The target is a DUF1152 domain-containing protein from Halobacteria.

Target sequence: METLEETFDHDRALVFGVGGCGDIVSTIPTARLLESHGVDIVLGGVAWERVVVDPTPGPRHFEEITGIEQLNDAAALASAETATQDGIEFAETHVARQYDEEVLLIDIGGGARGVAKGLDDACDQLDIDLVVGTDAGGDVLAAGDEPGIKSPLTDAVMLSVLDLLNVDTCLGMYGYGSDGELTLDEITAGIGRAARRDGLLGAWGLTPRIVDELDALLDEVTTEANRLPVEAARGKLGDEAIRDGERSVELTPASTVTFYLDPAAVAAGSALDTHVRDTESFEAAHEALSQAGYETELDLERRLTAQ

Starting minibinder: SELEELKKEIRDILFVLYIESFKLYKQGKKGSEEGKELKEIIEDLEDLVYKVDKEVKKERKAERR

Here is the predicted structure of the unmutated complex.
Amino acid sequence: METLEETFDHDRALVFGVGGCGDIVSTIPTARLLESHGVDIVLGGVAWERVVVDPTPGPRHFEEITGIEQLNDAAALASAETATQDGIEFAETHVARQYDEEVLLIDIGGGARGVAKGLDDACDQLDIDLVVGTDAGGDVLAAGDEPGIKSPLTDAVMLSVLDLLNVDTCLGMYGYGSDGELTLDEITAGIGRAARRDGLLGAWGLTPRIVDELDALLDEVTTEANRLPVEAARGKLGDEAIRDGERSVELTPASTVTFYLDPAAVAAGSALDTHVRDTESFEAAHEALSQAGYETELDLERRLTAQ
Amino acid sequence: SELEELKKEIRDILFVLYIESFKLYKQGKKGSEEGKELKEIIEDLEDLVYKVDKEVKKERKAERR
């Protein structure tokens, strides 16, 4: 796609959080934009929760999850009743409950190629003709040499998936550094790389109605990366500490904006994409990044749980 | 297709260059003359892979009609 307006010429879109761990909250601004132009929406996310929610390190697989309608190895419909066998609820469970809707849950176990195959099949089954991945914070824009990279695995796999899908795709970057990983300069450089490739498709900001909706949702799905843009829209600008002071974020008016990007333009400039795009399992994707010298969020979770 | 194979070959070159670039970064040489030259080569290849990818996607569209 060459411009944001082309997304409005679709019948049904999957809008999913790229990074897992409550990133599904970042889908709401894009979902409401597309709905206002007559596009039907399916919300989605990746079955991977932070260790504070799920003490088992790593993503969850459908064999461990109850209360789903499985479509294939990579995709299932989640509901208000979806949980792991040991009782962990996903952010996607809370979203399904909040809106009384099914939510597409993604099992990342097949790696970039396996997930892309399963999502293409799910799109056929559900009559989805557009897939938009949204990322709160902008880590998906990483070139691969940024010192602030902390969670490269999920974002890299799902960026590669967006580039591999056969349906039309779009990437939405929301929050402009609100997760405290990439700096504003690094995010700006990432947008600039995409724009040089004609891959900056447009932008759209939070409205007061969407701010109120996000505020209500964040009572059920608490994430700092998604809370900060709502606060910025209400005038809380400047430096903020998150993660108990471990990270600093600068809130600006850009924090309230989703920037829409061509996934191919972003992927072309990503070393992370190059390392993972041909993988057929999650473990292969993790090993590819590890062999390239990256520490992943899986490594971090294993350390935090004494693995 | 021939274009899909070409895209793969360019990405294989990029893989090697990314490994070498990351070694320089770990040595604190990202801003060195060698680091800057390598970054320019990488960026040129990234632009090329993107242009080839656009042609691959046009081929796929034509075949699906």

All structures and binding changes described here are computed predictions, not laboratory observations.

The first design makes the substitution F22W in helix 1 of the binder, where Phe22 rests against the target's loop residues Gly293 and Tyr294. The model suggests that F22W leaves affinity lower than that of the parent, meaning the best design so far, here the starting sequence. Trp22 keeps the Gly293 contact and hydrogen bonds to the backbone of target Ala292, but gives up Tyr294. The larger ring probably fits this loop less well, and Phe22 stays.

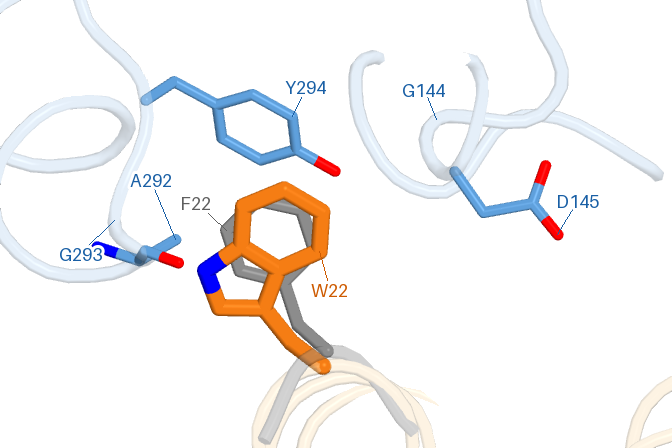
F22W, with the old side chain in gray, the new one in orange, and target residues including Ala292, Gly293 and Tyr294 in blue. Dashes in these pictures mark polar contacts in a single prediction; the description keeps to bonds found in a majority of the models.

R11I replaces a helix 1 arginine that forms a salt bridge with target Asp273, hydrogen bonds to Thr274 and lies against the similarly charged Arg277. Predicted affinity for the R11I variant goes down sharply. The binder can no longer be placed with confidence, so no new contacts can be described. A purely hydrophobic side chain is likely a poor match for such polar surroundings.

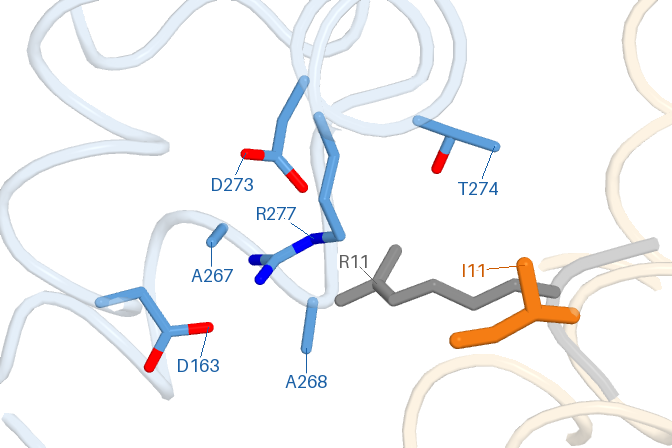
R11I, shown with target Asp273, Thr274 and Arg277.

D47G removes the helix 2 side chain that pairs with the charge of target Arg197. For D47G, the model expects binding to fall. Gly47 only grazes Arg197, and elsewhere binder Lys30 stops packing against target Asp145, while binder Lys7 gains a salt bridge to target Asp163. The missing charge pair is a plausible cause, and glycine may also loosen the helix.

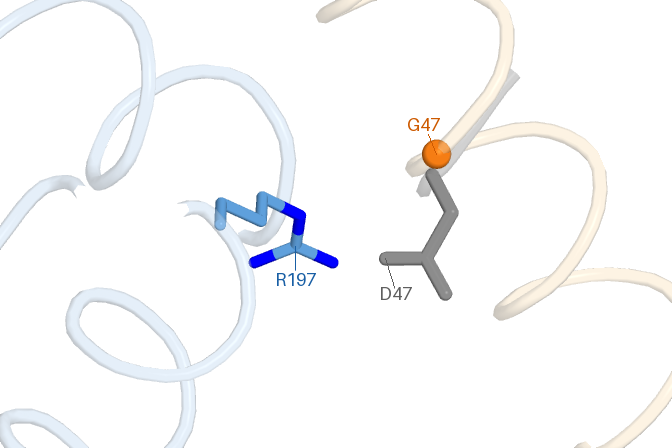
D47G, shown with target Arg197.

K57Q changes a lysine further along helix 2 that forms a salt bridge with target Asp163. The variant's predicted affinity is lower than the parent's. Gln57 makes only marginal contact with target Ala264. New salt bridges, from binder Lys7 to target Asp163 and from binder Lys54 to target Asp262, apparently do not make up for the loss of a positive charge at this position.

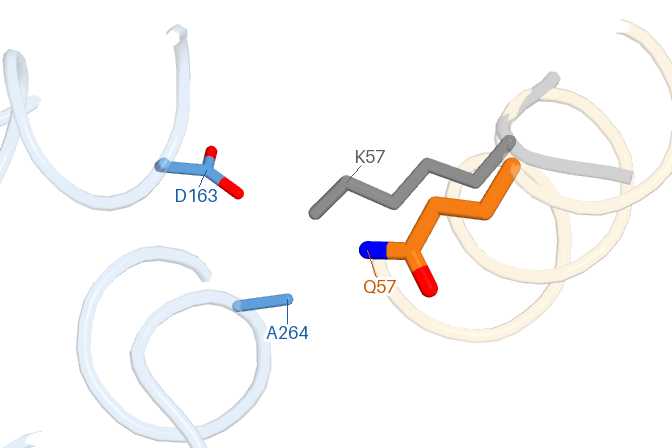
K57Q, with target Asp163 and Ala264 alongside.

I19Y puts an aromatic ring in helix 1, where the binder's Ile19 sits against target Ala292. The model flags I19Y for a loss of affinity. Tyr19 finds no lasting contact with the target, and the packing of binder Lys30 against target Asp145 disappears. A compact aliphatic group seems to suit the small alanine surface better than a long ring with a polar tip.

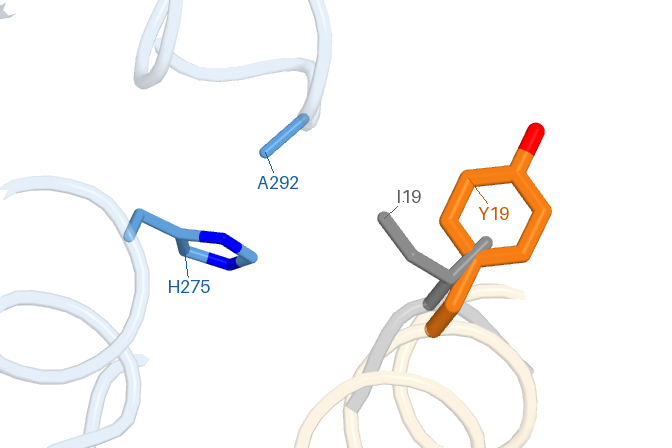
I19Y, shown with target His275 and Ala292.

E46A shortens a helix 2 glutamate that forms a salt bridge with target Arg197 and lies across Ala268 and Gly269. With E46A, modelled binding comes out weaker than for the parent. Ala46 retains only the Ala268 contact. Binder Glu43 takes up a salt bridge with Arg197, but binder Tyr50 loses its hydrogen bond to that residue's backbone, and the binder's Ile19 and Val49 lose packing. Both the charge and the reach of Glu46 probably matter.

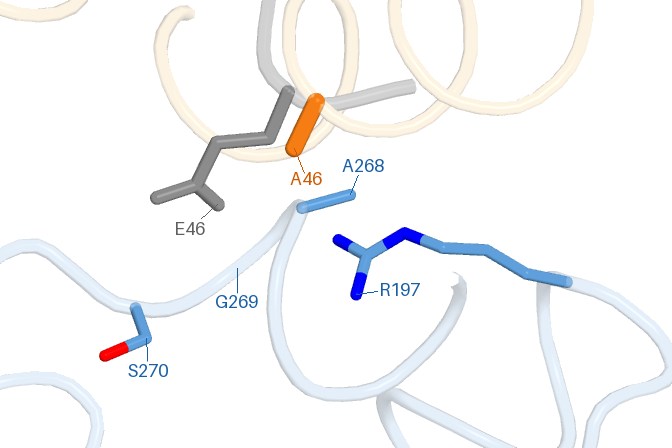
E46A, shown with target Arg197, Ala268 and Gly269.

K30H alters the loop between the binder's helices, where Lys30 leans on target Asp145 and forms a salt bridge with it. The model suggests that K30H leaves affinity lower than before. His30 has no consistent partner on the target. Histidine is shorter than lysine and mostly neutral, which may explain why it fails to hold the aspartate.

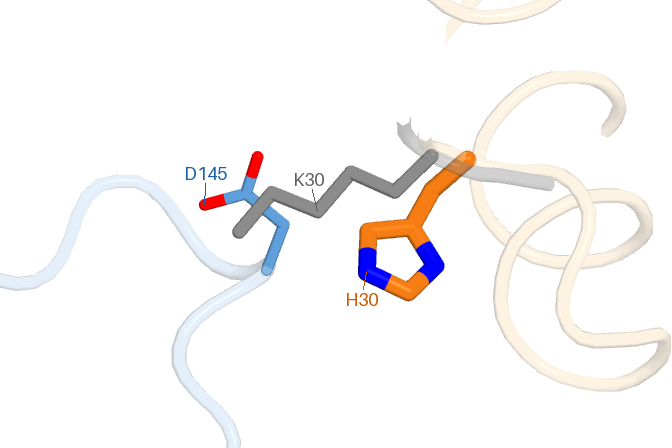
K30H, shown with target Asp145.

E46L returns to the binder glutamate that contacts target Arg197, Ala268 and Gly269, this time with a leucine. Predicted affinity for the E46L variant drops steeply. The model yields no reliable arrangement of the complex, so contacts cannot explain the size of the drop. As with alanine, the negative charge is gone, and a branched hydrophobic group may be harder still to accommodate beside Arg197.

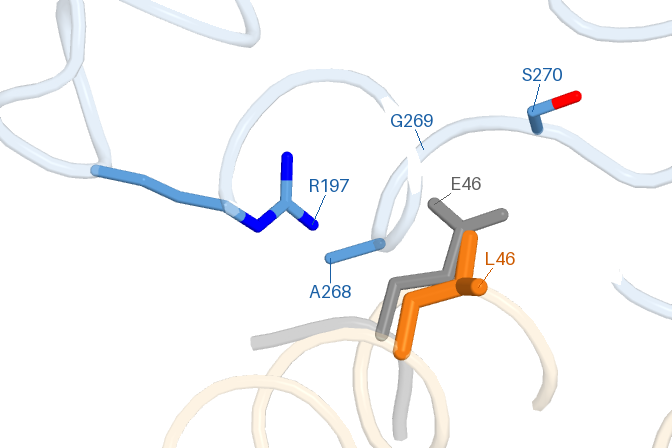
E46L, with target Arg197, Ala268, Gly269 and Ser270.

F22D exchanges the binder ring that lies on target Gly293 and Tyr294 for a small acid. For F22D, the model expects binding to fall. Asp22 merely brushes target Ala292, and packing is lost between binder Ile19 and Ala292 and between binder Tyr50 and target Ala268. Taken with the tryptophan result, this suggests that the loop favors a ring about the size of phenylalanine's.

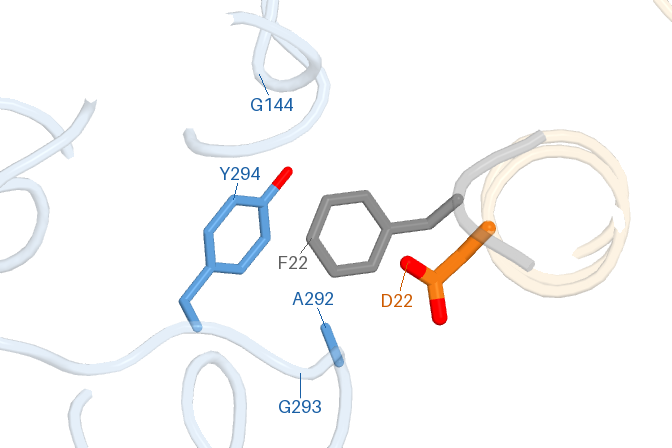
F22D, shown with target Ala292, Gly293 and Tyr294.

Y50L replaces a helix 2 tyrosine that packs against target Arg197, Ala264, Ala265 and Ala268, and hydrogen bonds to Asp262 and the Arg197 backbone. Computed affinity is similar to the parent's. Leu50 covers the same packing partners without the hydrogen bonds, and binder Tyr25 now rests on target Asp145. Filling this alanine-rich surface may matter more than the hydroxyl does. With no gain, the substitution is not carried forward.

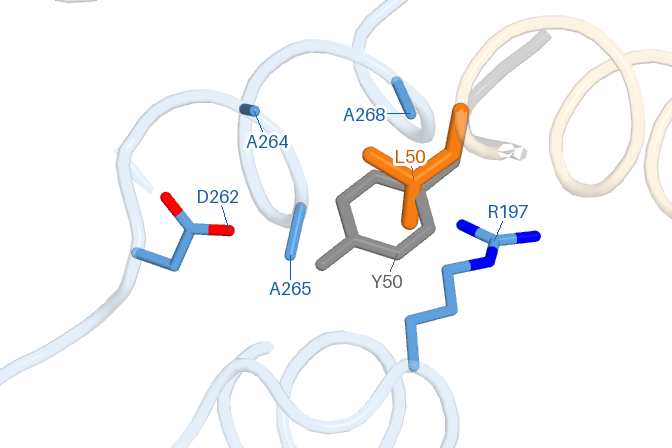
Y50L, with target Arg197, Asp262, Ala264, Ala265 and Ala268.

D47E lengthens the binder aspartate that pairs with target Arg197, keeping its charge. The model flags an affinity loss for D47E. Glu47 still forms the salt bridge, and although binder Lys30 loses its packing against target Asp145, the contacts do not clearly explain the result. One possibility is that the longer, more flexible side chain costs more to hold in place.

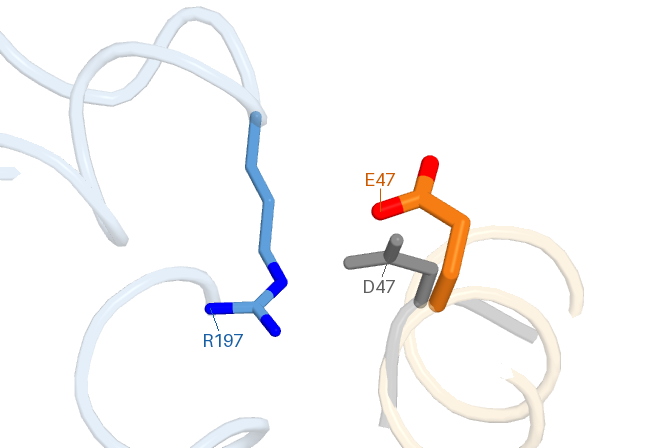
D47E, shown with target Arg197.

Y25V trims a helix 1 tyrosine that only skims the target's Asp145, Glu146 and Pro147. With Y25V, predicted binding comes out stronger than for the parent, and this design becomes the new parent. Val25 itself hardly reaches Asp145, but binder Phe22 now packs against that residue as binder Lys30 ceases to, and binder Asp47 gains a salt bridge to target Arg196. Removing a bulky, little-used ring may let its neighbors settle more favorably.

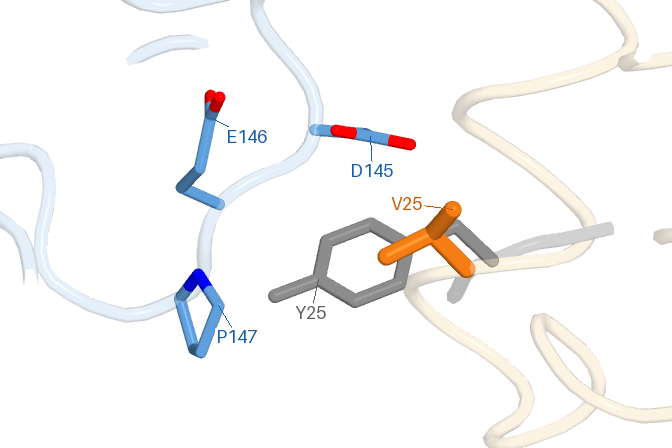
Y25V, shown with target Asp145, Glu146 and Pro147.

D53N, made on the Y25V parent, neutralizes a helix 2 aspartate that sits close to another negative charge, target Asp163. The model suggests that D53N leaves affinity higher than before. Asn53 hydrogen bonds to Asp163, and binder Lys57 adds a hydrogen bond to the same residue's backbone. The likely reason is that an amide of nearly the same shape turns a repulsion into an attraction. The parent is now Y25V+D53N.

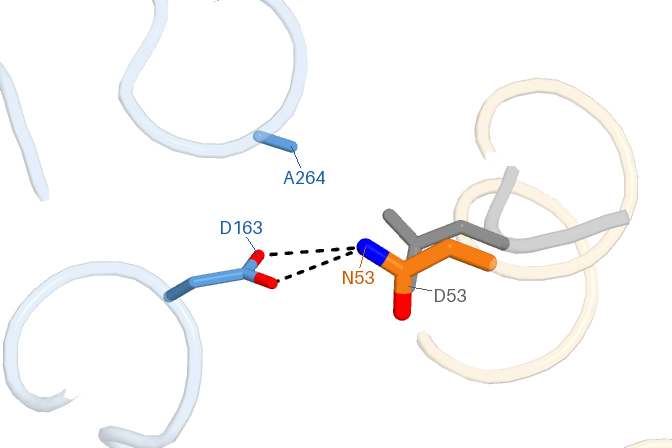
D53N, with target Asp163 and Ala264 alongside.

E46A is tried on this parent too, in which Glu46 still contacts target Arg197, Ala268 and Gly269. Predicted affinity for the variant goes down. Ala46 has only faint contact with those residues, binder Phe22 comes off target Asp145, and binder Tyr50 comes off Ala268. Binder Glu43 again pairs with Arg197, and the binder's Lys30 and Lys39 make new polar contacts with Asp145, but these do not appear to replace the glutamate.

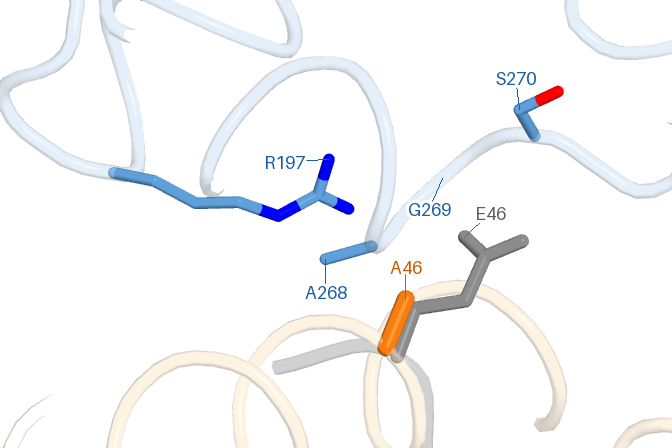
E46A, with target Arg197, Ala268, Gly269 and Ser270.

F22Y adds a hydroxyl to the binder's Phe22, which in this parent touches target Asp145, Ala292, Gly293 and Tyr294. For F22Y, the model expects binding to hold. Tyr22 keeps all of that packing except Ala292 and makes no new hydrogen bond to the target. The shared six-membered ring seems to do the work, and the parent keeps Phe22.

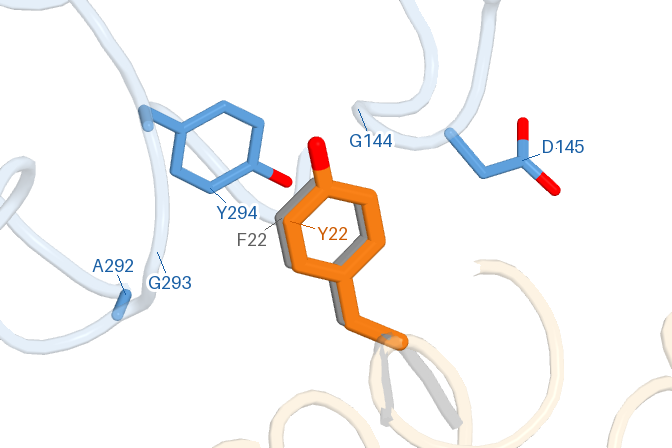
F22Y, shown with target Asp145, Ala292, Gly293 and Tyr294.

Y50M puts a methionine in place of the binder tyrosine that covers target Arg197, Ala264, Ala265 and Ala268 and hydrogen bonds to Asp262 and the Arg197 backbone. Computed affinity is far lower than the parent's. Met50 keeps the packing partners but not the hydrogen bonds. Leucine did the same on the earlier parent without a predicted cost, so those bonds alone are an unlikely explanation. Here binder Asn53 also loses its hydrogen bond to target Asp163, and binder Phe22 leaves target Asp145, suggesting that the flexible methionine seats the whole binder less well.

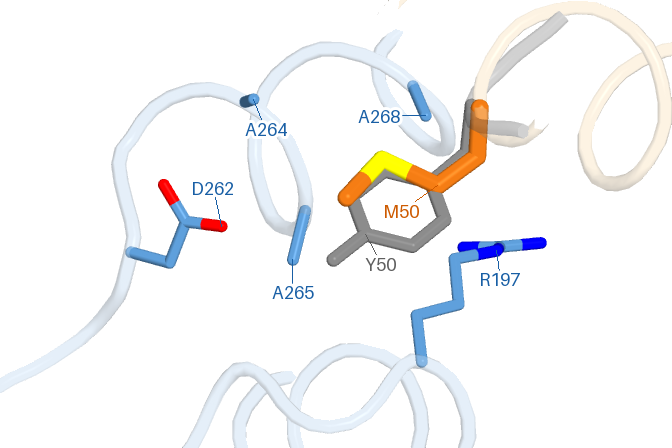
Y50M, with target Arg197, Asp262, Ala264, Ala265 and Ala268.

R11H changes the binder's Arg11, which in this parent forms salt bridges with target Asp163 and Asp273 while pressed against the positive Arg277. The model flags R11H for a gain in affinity. His11 gives up the salt bridges, hydrogen bonds to target Thr274 and still lies against Arg277. A mostly neutral ring probably relieves the charge repulsion while keeping a polar character that isoleucine lacks. The substitution is kept.

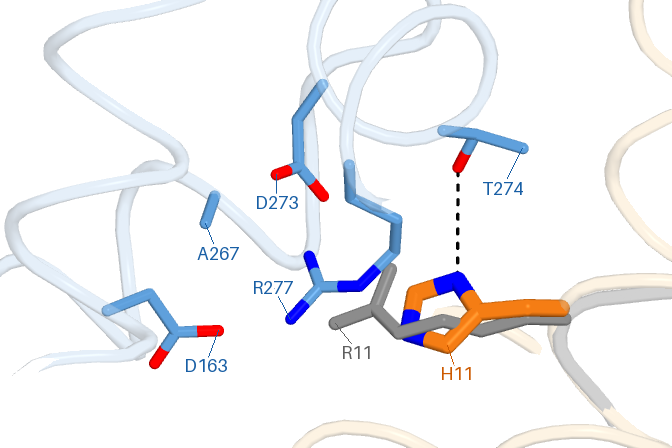
R11H, shown with target Asp163, Asp273, Thr274 and Arg277.

The best design overall is Y25V+D53N+R11H. It is predicted to bind far better than the starting minibinder, and its interface is modelled with confidence.

Final sequence: SELEELKKEIHDILFVLYIESFKLVKQGKKGSEEGKELKEIIEDLEDLVYKVNKEVKKERKAERR

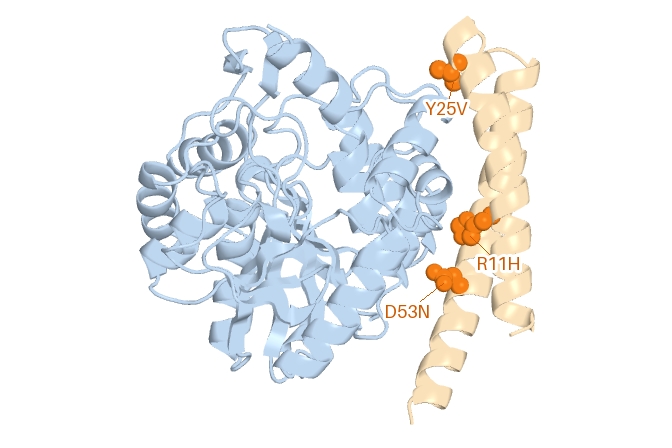
The whole final complex, with the target in pale blue, the binder in pale orange and the side chains changed by Y25V+D53N+R11H as orange spheres.

The predictions favor a binder whose helix 2 matches the charges around the target's Ala264, Ala265 and Ala268. Binder Glu46 and Asp47 pair with target Arg197, and every replacement tried at either position lowers predicted affinity, even glutamate for aspartate. Opposite target Asp163, the preference is for a neutral hydrogen bond donor at binder position 53 and a lysine at 57. Binder position 50 covers the alanines themselves, where tyrosine or, on the starting sequence, leucine serves, and methionine is best avoided.

Along the binder's helix 1 and loop, the predictions favor a polar, mostly neutral histidine at 11, a compact isoleucine at 19, phenylalanine or tyrosine at 22, valine over tyrosine at 25, and a lysine at 30 to reach target Asp145. Binder Phe15 rests on target His275, and binder Tyr18 on target Ala271 and Thr274, though neither is varied here. The choices to avoid are branched hydrophobic residues at the polar positions 11 and 46, oversized rings at 19 and 22, a small acid at 22, and like charges such as binder Asp53 beside target Asp163 or binder Arg11 beside target Arg277.